Side-chain substitutions in a nanobody against Bacillus licheniformis UPF0738 protein

The site on UPF0738 protein BLi01253/BL05110 posed a problem of mixed chemistry. Its strands exposed aliphatic and aromatic side chains among charged ones, with helices and an acidic loop alongside. A binder had to cover the nonpolar surface while compensating the polar groups it took out of water.

Target sequence: MQNRIEITEANLRNDRLVLTSEINDGAERKPAGRMLTDSDHFAFVYILEQDESFEYVILNEGIWSDLKAALDAGLPVFLHIGNTELELNGFHDELGYLIENIKDNANYGEEMEERVKRIFL

Starting nanobody (VHH) sequence: QVQLVESGGGLVQPGGSLRLSCAASGFTLSSYITIWVRQAPGKGPEWIAYIIEGRQTYRDDSTKGRFTISRDNAKNTLYLQMTSLKPEDTALYYCARLDIYDPSKDYRGPGTQVTVSS

Here is the predicted structure of the unmutated complex.
């Protein structure tokens, strides 16, 4: 089952960052409060839990500057789905953890480390 | 070639403990989402716990506080320590590797049977 949610736009508002994808179904989703690094595609990934499966919110490099701005401003991050916005709990803590793990760590690959440093550090 | 081989299952009395192992070959466990899943007879699969970026996540349900997932990167092996076992825990337990972009690269082992009975 293909469970990727590709983020196409990130809009920084006064009170939040809103991530938008082409997914517009009304399905209920549970934010996991957990992120991972995809060094092969230069992306961060936020996990959404469903009954027996996962969905992967793909945060590619094109929106990292907006993620940095939200992190610096302490703004919560939301995913736009249908007619509502779903808060991605734990987003700042998880992203900060991954950035710190990548810093000076050859296990993530030199290119991933350099790209993360350029934008987040 | 990719392989996942579970072991450590068996018959155990209620309240007992088991440590399941999942030996991986042909790939590095730490490079993927790796997960323990169980399937009881006549039921759908139920994920139990996974490790991402060195952090454990557990399904917040009947296994909470009784099961511990861990990984030994040097041995390329995933573990599930189970304690306070109940008859409801009777199931086939297997580990899996999940791929974000290509589900055909998902792999699961054949599983190890856990039977909790007097």
């Amino acid at each position: 089952m293909q469970n990727r949610i590709e983020i196409t736009e990130a809009n920084l508002r006064n009170d939040r960052l809103v991530l938008t994808s082409e997914i517009n179904d009304g399905a209920e989703r549970k934010p996991a409060g957990r992120m991972l690094t995809d060094s092969d595609h230069f992306a961060f990934v936020y996990i959404l839990e469903q009954d027996e499966s996962f969905e992967y919110v793909i945060l590619n490099e094109g929106i990292w500057s907006d993620l940095k701005a939200a992190l610096d401003a302490g703004l919560p991050v939301f995913l736009h789905i249908g007619n509502t916005e779903l808060e991605l709990n734990g987003f700042h803590d998880e992203l900060g953890y991954l950035i710190e793990n990548i810093k000076d760590n050859a296990n993530y690959g030199e290119e991933m480390e350099e790209r993360v440093k350029r934008i987040f550090l | 070639q990719v392989q996942l081989v579970e072991s450590g299952g068996g018959l155990v009395q209620p309240g007992g403990s088991l440590r399941l192992s999942c030996a991986a070959s042909g790939f590095t466990l730490s490079s993927y989402i790796t997960i323990w899943v169980r399937q009881a007879p006549g039921k759908g699969p139920e994920w139990i716990a996974y490790i991402i970026e060195g952090r454990q996540t557990y399904r917040d349900d009947s296994t909470k506080g009784r099961f511990t997932i861990s990984r030994d990167n040097a041995k390329n092996t995933l573990y599930l320590q189970m304690t306070s076992l109940k008859p409801e825990d009777t199931a086939l337990y297997y580990c899996a590797r999940l791929d974000i972009y290509d589900p055909s690269k998902d792999y699961r082992g054949p599983g190890t049977q856990v039977t909790v009975s007097s």

All structures and binding effects here were computed, and confirming them would take experiments. Residues were numbered sequentially along each chain rather than by an antibody scheme. Each candidate was built from and compared with the parent sequence, meaning the best design up to that point, and all substitutions were in the binder.

1. Variant Y50→F + L98→Y had a predicted affinity similar to that of the starting sequence. Binder positions 50 in CDR2 and 98 in CDR3 lay against target F54 before and after. Removing a hydroxyl at one and introducing a ring at the other apparently preserved that nonpolar contact. Neither substitution was kept.

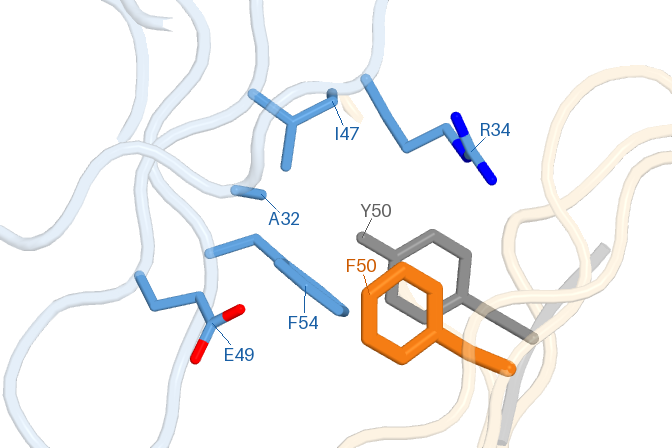
Y50→F near target R34, I47, E49 and F54, with the old side chain gray, the new one orange and target residues blue. In every panel, a dashed line is a polar contact in that particular model; only those that persist from model to model count as bonds in the text.

2. When edited by I52→V + Q56→E, the binder was predicted to bind more strongly. In CDR2, the smaller V52 kept isoleucine's contacts with target L36 and I47 and also met target R34. Position 56 hydrogen-bonded to R34 through its backbone either way, but glutamate may have added attraction to that arginine. The two effects were not separated, and both substitutions entered the parent sequence.

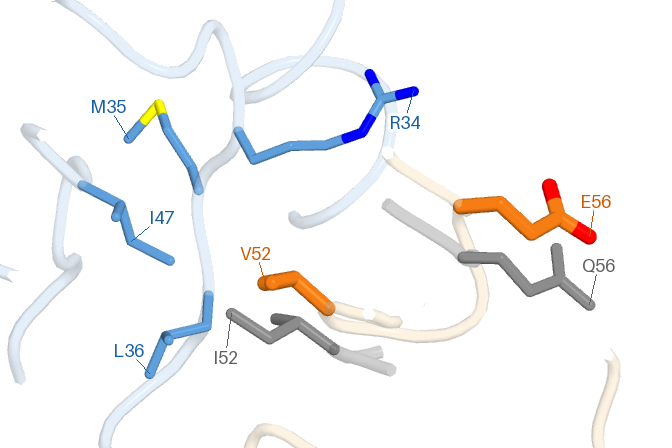
I52→V and Q56→E beside target R34, M35, L36 and I47.

3. The affinity prediction for I33→T + Y101→V was a large decline from the parent sequence. In CDR1, I33 had covered target L36, I47, F54 and Y56, whereas threonine reached only L36. In CDR3, Y101 had rested on target R4, D38 and H41, hydrogen-bonding to D38 and H41, while valine merely grazed R4 and H41. The binder also adopted a different pose. Either loss could have been responsible, and the pair was dropped.

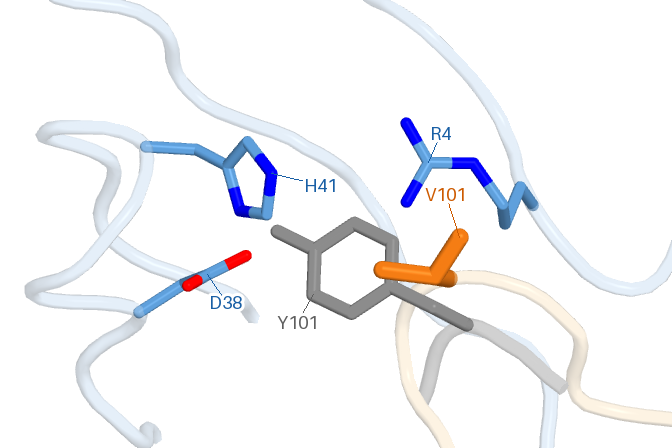
Y101→V beside target R4, D38 and H41.

4. Carrying I33→L, the binder improved on the parent sequence in modelled binding. Leucine only brushed target L36, I47 and Y56, where isoleucine had sat more closely. Elsewhere, binder I35 gained contact with target F54, and binder R59 lost a salt bridge to target E49. Moving the side-chain branch may have eased the fit, but the contacts did not clearly explain the gain. L33 was carried forward.

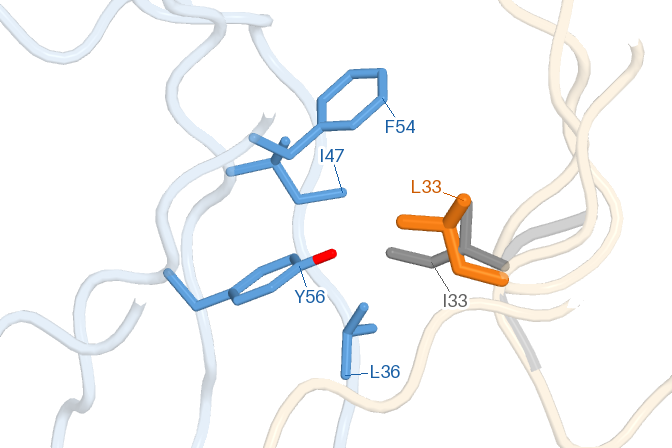
I33→L facing target L36, I47, F54 and Y56.

5. Tried R55→K + L98→Y; binding dropped, per model. Like arginine, lysine in CDR2 lay against target R34 and Y97 and formed a salt bridge with target E94, and it avoided the close approach to R34's positive charge. Position 98 still met target F54. These local contacts gave no clear reason for the decline, although binder R59 lost its salt bridge to target E52. The parent sequence stood.

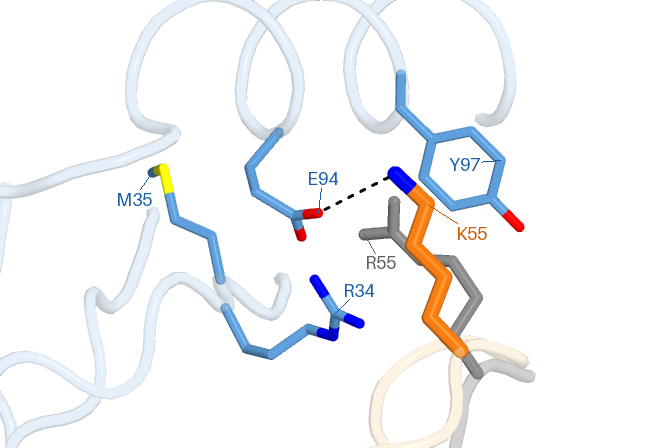
R55→K among target R34, M35, E94 and Y97.

6. Variant R59→Y had a far lower predicted affinity than the parent sequence. This CDR2 arginine had paired with target E52 in the acidic loop. Tyrosine instead lay against target E49, E52 and F54 and hydrogen-bonded to the backbone of E52 and S53. The result suggested that a positive charge near this acidic region was worth more than the added contacts. R59 stayed.

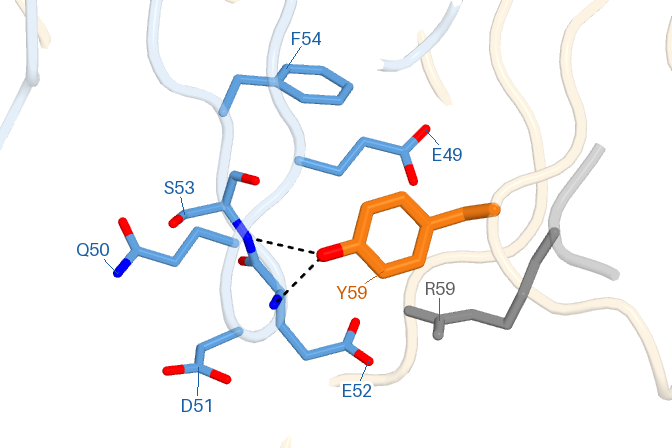
R59→Y alongside the target segment from E49 to F54.

7. When edited by R59→Y + L98→W, the binder was expected to bind much less strongly. Y59 traded the salt bridge with target E52 for packing and a hydrogen bond with target E49. W98 kept leucine's contact with target F54 and extended to S53. The larger ring did not rescue R59→Y, and its own effect remained unknown. Both were discarded.

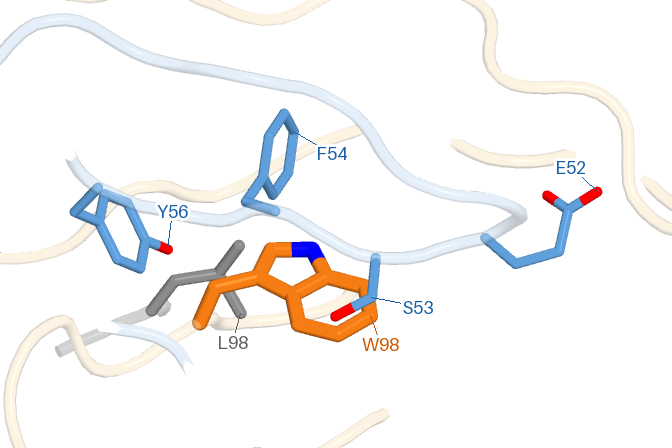
L98→W near target E52, S53, F54 and Y56.

8. The computed affinity for R59→N + Y101→E showed a steep decline from the parent sequence. The binder could not be placed reliably, so no new contacts were assigned. Asparagine removed the charge that had paired with target E52, while glutamate replaced a ring that had rested on target R4 and H41. Repulsion from nearby target D38 was possible but unproven. Neither substitution was retained.

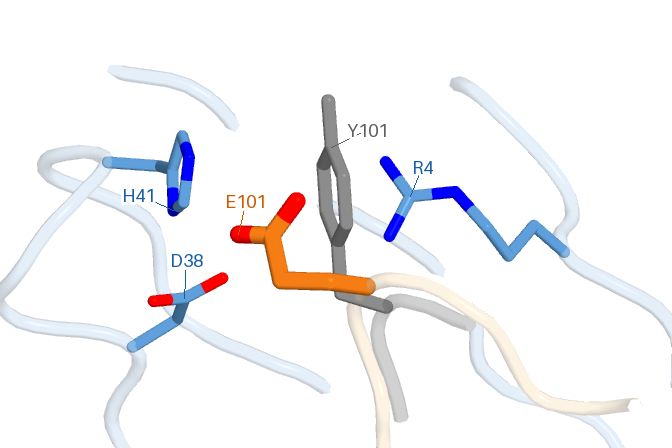
Y101→E with target R4, D38 and H41.

9. Carrying T34→M + I100→P, the binder was impaired in predicted binding. Position 34 in CDR1 made no consistent target contact as either residue, and P100 in CDR3 touched target L36, V45 and Y56 just as isoleucine had. The cause may therefore have been conformational, since proline restricts the backbone and methionine could have altered the nanobody's internal packing. The parent sequence was kept.

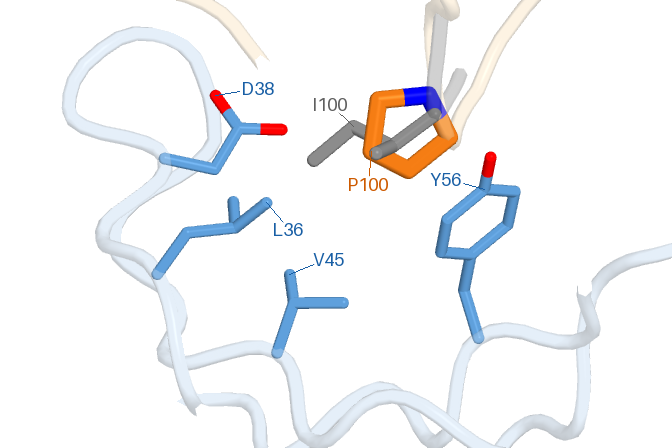
I100→P near target L36, D38, V45 and Y56.

10. Tried T57→N + Y101→T; binding rose, per model. In CDR2, T57 had hydrogen-bonded to target R34. Asparagine, with its longer reach, lay against R34 and bonded to target E49 and the backbone of target A32. T101 only skimmed target R4, D38 and H41, giving up tyrosine's packing. Binder R59 exchanged its salt bridge for a hydrogen bond to the backbone of target D51. The new amide contacts offered a plausible explanation, but neither substitution was tested alone. Both joined the parent sequence.

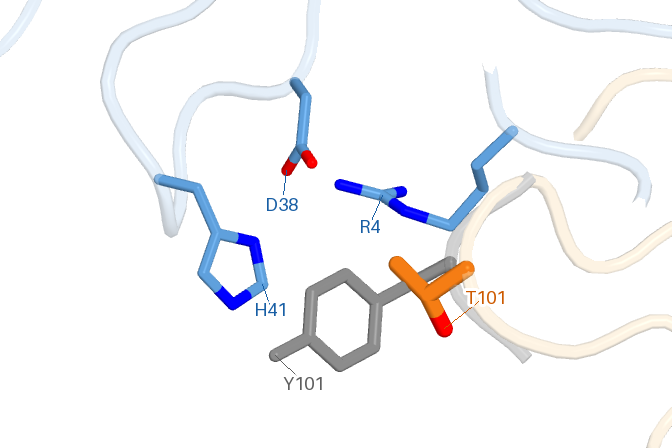
Y101→T next to target R4, D38 and H41.

11. Variant L33→S had a much lower computed affinity than the parent sequence. Leucine by now rested on target F54, whereas serine made only glancing contact with target L36. A small polar side chain probably left this hydrophobic patch poorly covered, a reading also consistent with threonine in candidate 3. L33 was retained.

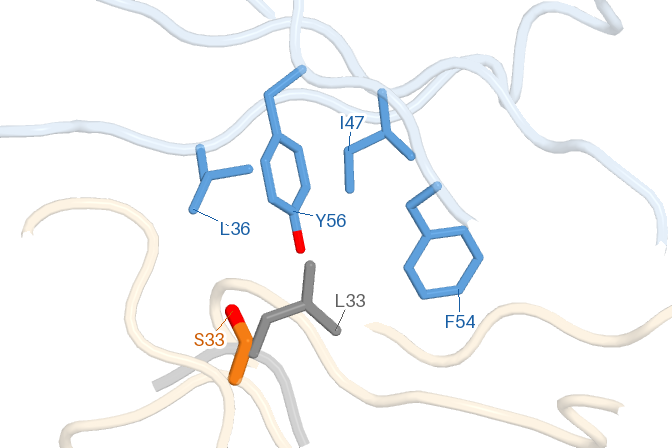
L33→S facing target L36, I47, F54 and Y56.

12. When edited by Y50→F + P103→W, the binder was predicted to bind far less strongly. Y50 had touched target R34 and F54 and hydrogen-bonded to target E49. Phenylalanine met target I47 and F54 but could not make that bond. In CDR3, W103 scarcely reached target N3, on which proline had rested. Y50→F had been tolerated in candidate 1, whose parent sequence lacked the E49 bond, so the hydroxyl may have become important, or tryptophan may have carried the cost. The pair was set aside.

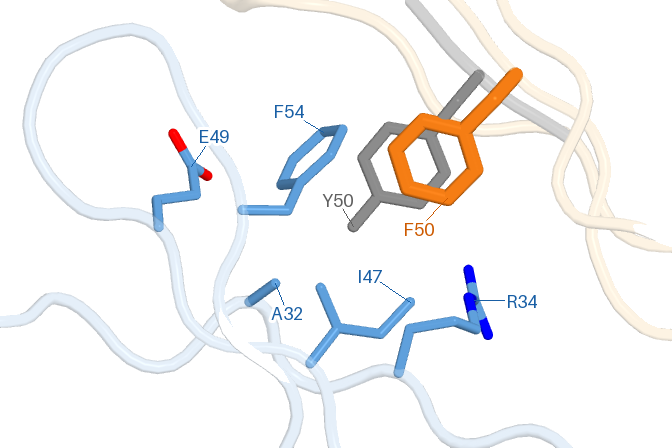
Y50→F among target A32, R34, I47, E49 and F54.

13. The affinity prediction for N57→T + T101→N was a large decline from the parent sequence. T57 returned to its hydrogen bond with target R34, losing those to target A32 and E49. N101 engaged the target more closely than threonine had, bonding to R4 and D38 and touching H41. Those bonds may not have repaid the cost of shedding water or the losses at position 57. Neither substitution was kept.

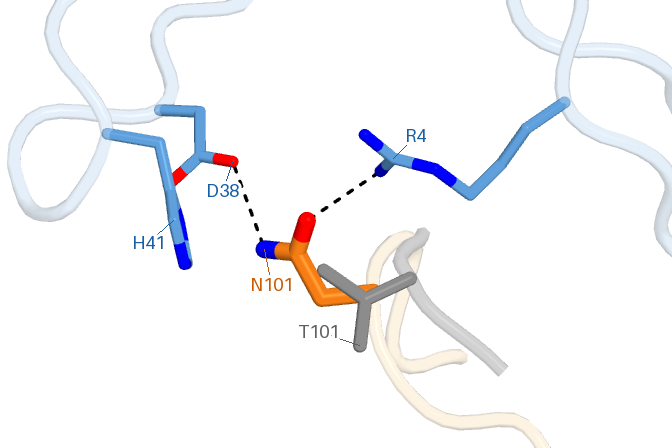
T101→N beside target R4, D38 and H41.

14. Carrying N57→T + I100→P, the binder was severely impaired in modelled binding. Position 57 again lost its bonds to target A32 and E49. P100 still met target L36 and Y56 but lacked isoleucine's contact with target D38 and its backbone hydrogen bond to target R4. Each substitution had appeared in another unfavorable pair, which cast suspicion on both without isolating either. The parent sequence remained.

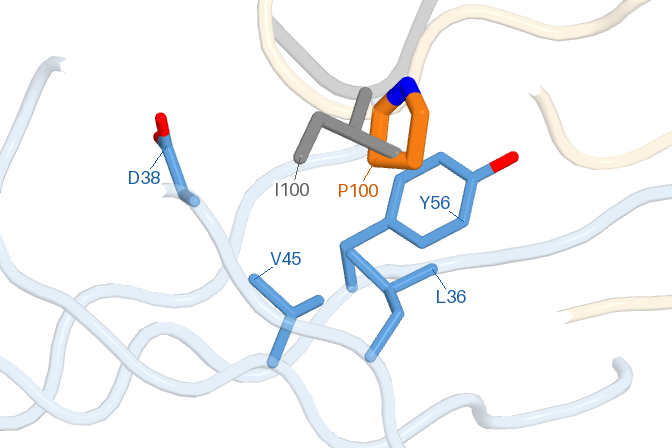
I100→P with target L36, D38, V45 and Y56.

15. Tried Y50→L + V52→W; binding dropped sharply, per model. L50 kept contact with target F54 but lost target R34 and the bond to E49. V52 had fitted against target R34, L36 and I47, whereas tryptophan lay on L36 and T37 and bonded to the T37 backbone. The pose shifted, perhaps to accommodate the bulky indole, and binder E53 lost contact with target L36 and its backbone bond to Y97. Both substitutions were dropped.

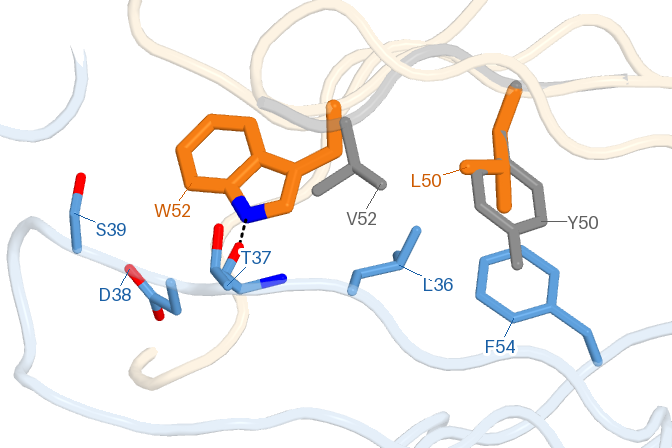
V52→W and Y50→L near target L36, T37, D38, S39 and F54, with the old binder laid onto the new pose.

16. Variant E53→L had a far lower predicted affinity than the parent sequence. This CDR2 glutamate had touched target L36 and L98 and hydrogen-bonded to target T37, Y108 and, through its own backbone, Y97. Leucine retained only the L36 contact. Because this substitution stood alone, it pointed to the polar network linking the target's strand and helices as an important anchor. E53 stayed.

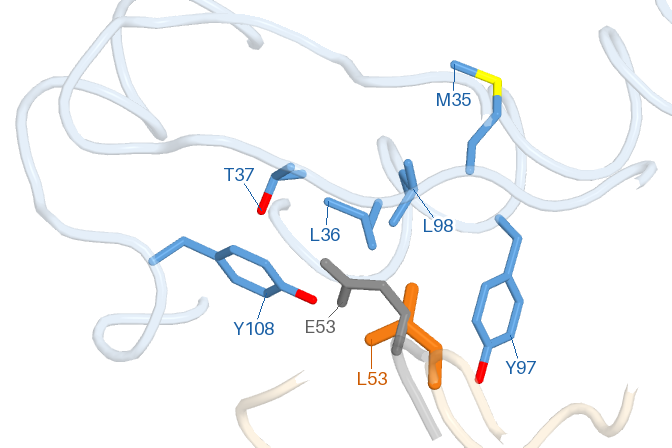
E53→L among target L36, T37, Y97, L98 and Y108.

17. When edited by Y50→Q, the binder was expected to bind much less strongly. Tyrosine had combined packing against target R34 and F54 with a hydrogen bond to target E49. No dependable arrangement of the complex emerged with glutamine. Its flexible amide could form hydrogen bonds in principle, but presumably could not replace the ring's broad, rigid surface. Y50 was retained.

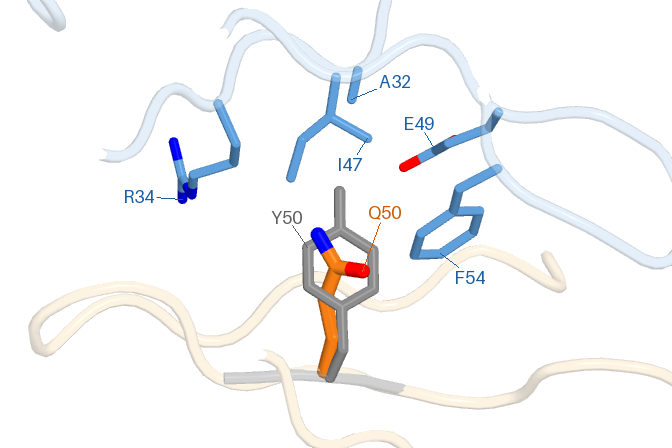
Y50→Q near target R34, I47, E49 and F54, with the variant laid onto the earlier design's pose.

18. The computed affinity for V52→F + R55→M fell far below that of the parent sequence. The binder's placement was too uncertain to yield contacts. Phenylalanine may have crowded valine's space against target R34, L36 and I47, while methionine could not reproduce arginine's salt bridge with target E94. Their contributions were unresolved, and neither was kept.

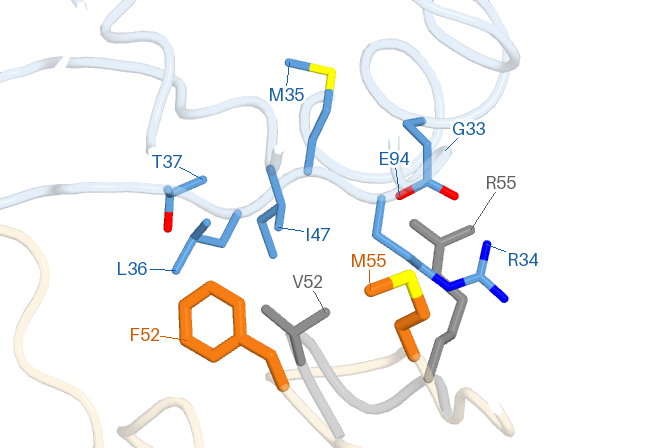
R55→M and V52→F near target R34, L36, I47 and E94, with the variant laid onto the earlier design's pose.

The best design overall was candidate 10, which carried I33→L + I52→V + Q56→E + T57→N + Y101→T relative to the start. Its predicted binding was far better than that of the starting sequence, and its interface was modelled with confidence.

Final sequence: QVQLVESGGGLVQPGGSLRLSCAASGFTLSSYLTIWVRQAPGKGPEWIAYIVEGRENYRDDSTKGRFTISRDNAKNTLYLQMTSLKPEDTALYYCARLDITDPSKDYRGPGTQVTVSS

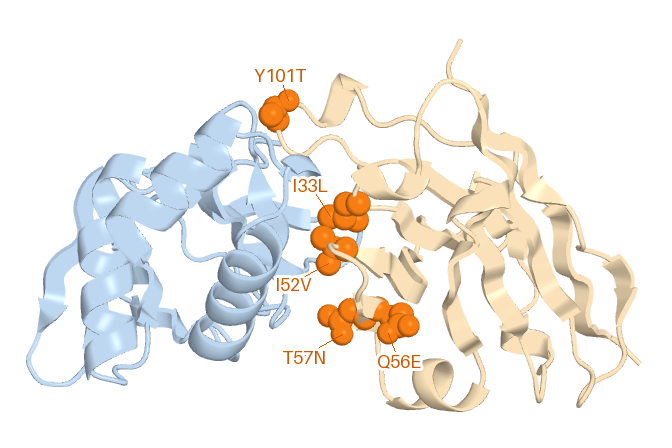
The whole final complex, with the target pale blue, the binder pale orange and side chains that differ from the start as orange spheres.

Taken together, the predictions favored a binder that covered the target's nonpolar strand surface with well-fitted hydrophobic side chains. Binder L33, I35, W47, Y50 and L98 gathered around target F54, while binder V52 and I100 covered target L36. Single substitutions supported leucine over isoleucine or serine at position 33, and tyrosine over glutamine at 50. The case for a compact aliphatic residue at 52 rested on paired substitutions.

Around that patch, the predictions favored specific polar partners in CDR2. The clearest were glutamate at 53, bonding to target T37 and Y108, and arginine at 59 beside the acidic loop. Paired evidence also supported binder R55 opposite target E94, binder E56 near target R34, and binder N57 linking target A32 and E49. Position 101 could be as small as threonine, at least alongside N57.

The predictions disfavored a small polar residue at binder position 33, loss of the ring at 50, and the uncharged replacements tried at 53 and 59. Less certainly, they argued against aromatic bulk at 52 and proline at 100. Added contacts alone were a poor guide to predicted affinity when they came at the expense of a complementary charge or an existing hydrogen-bond network.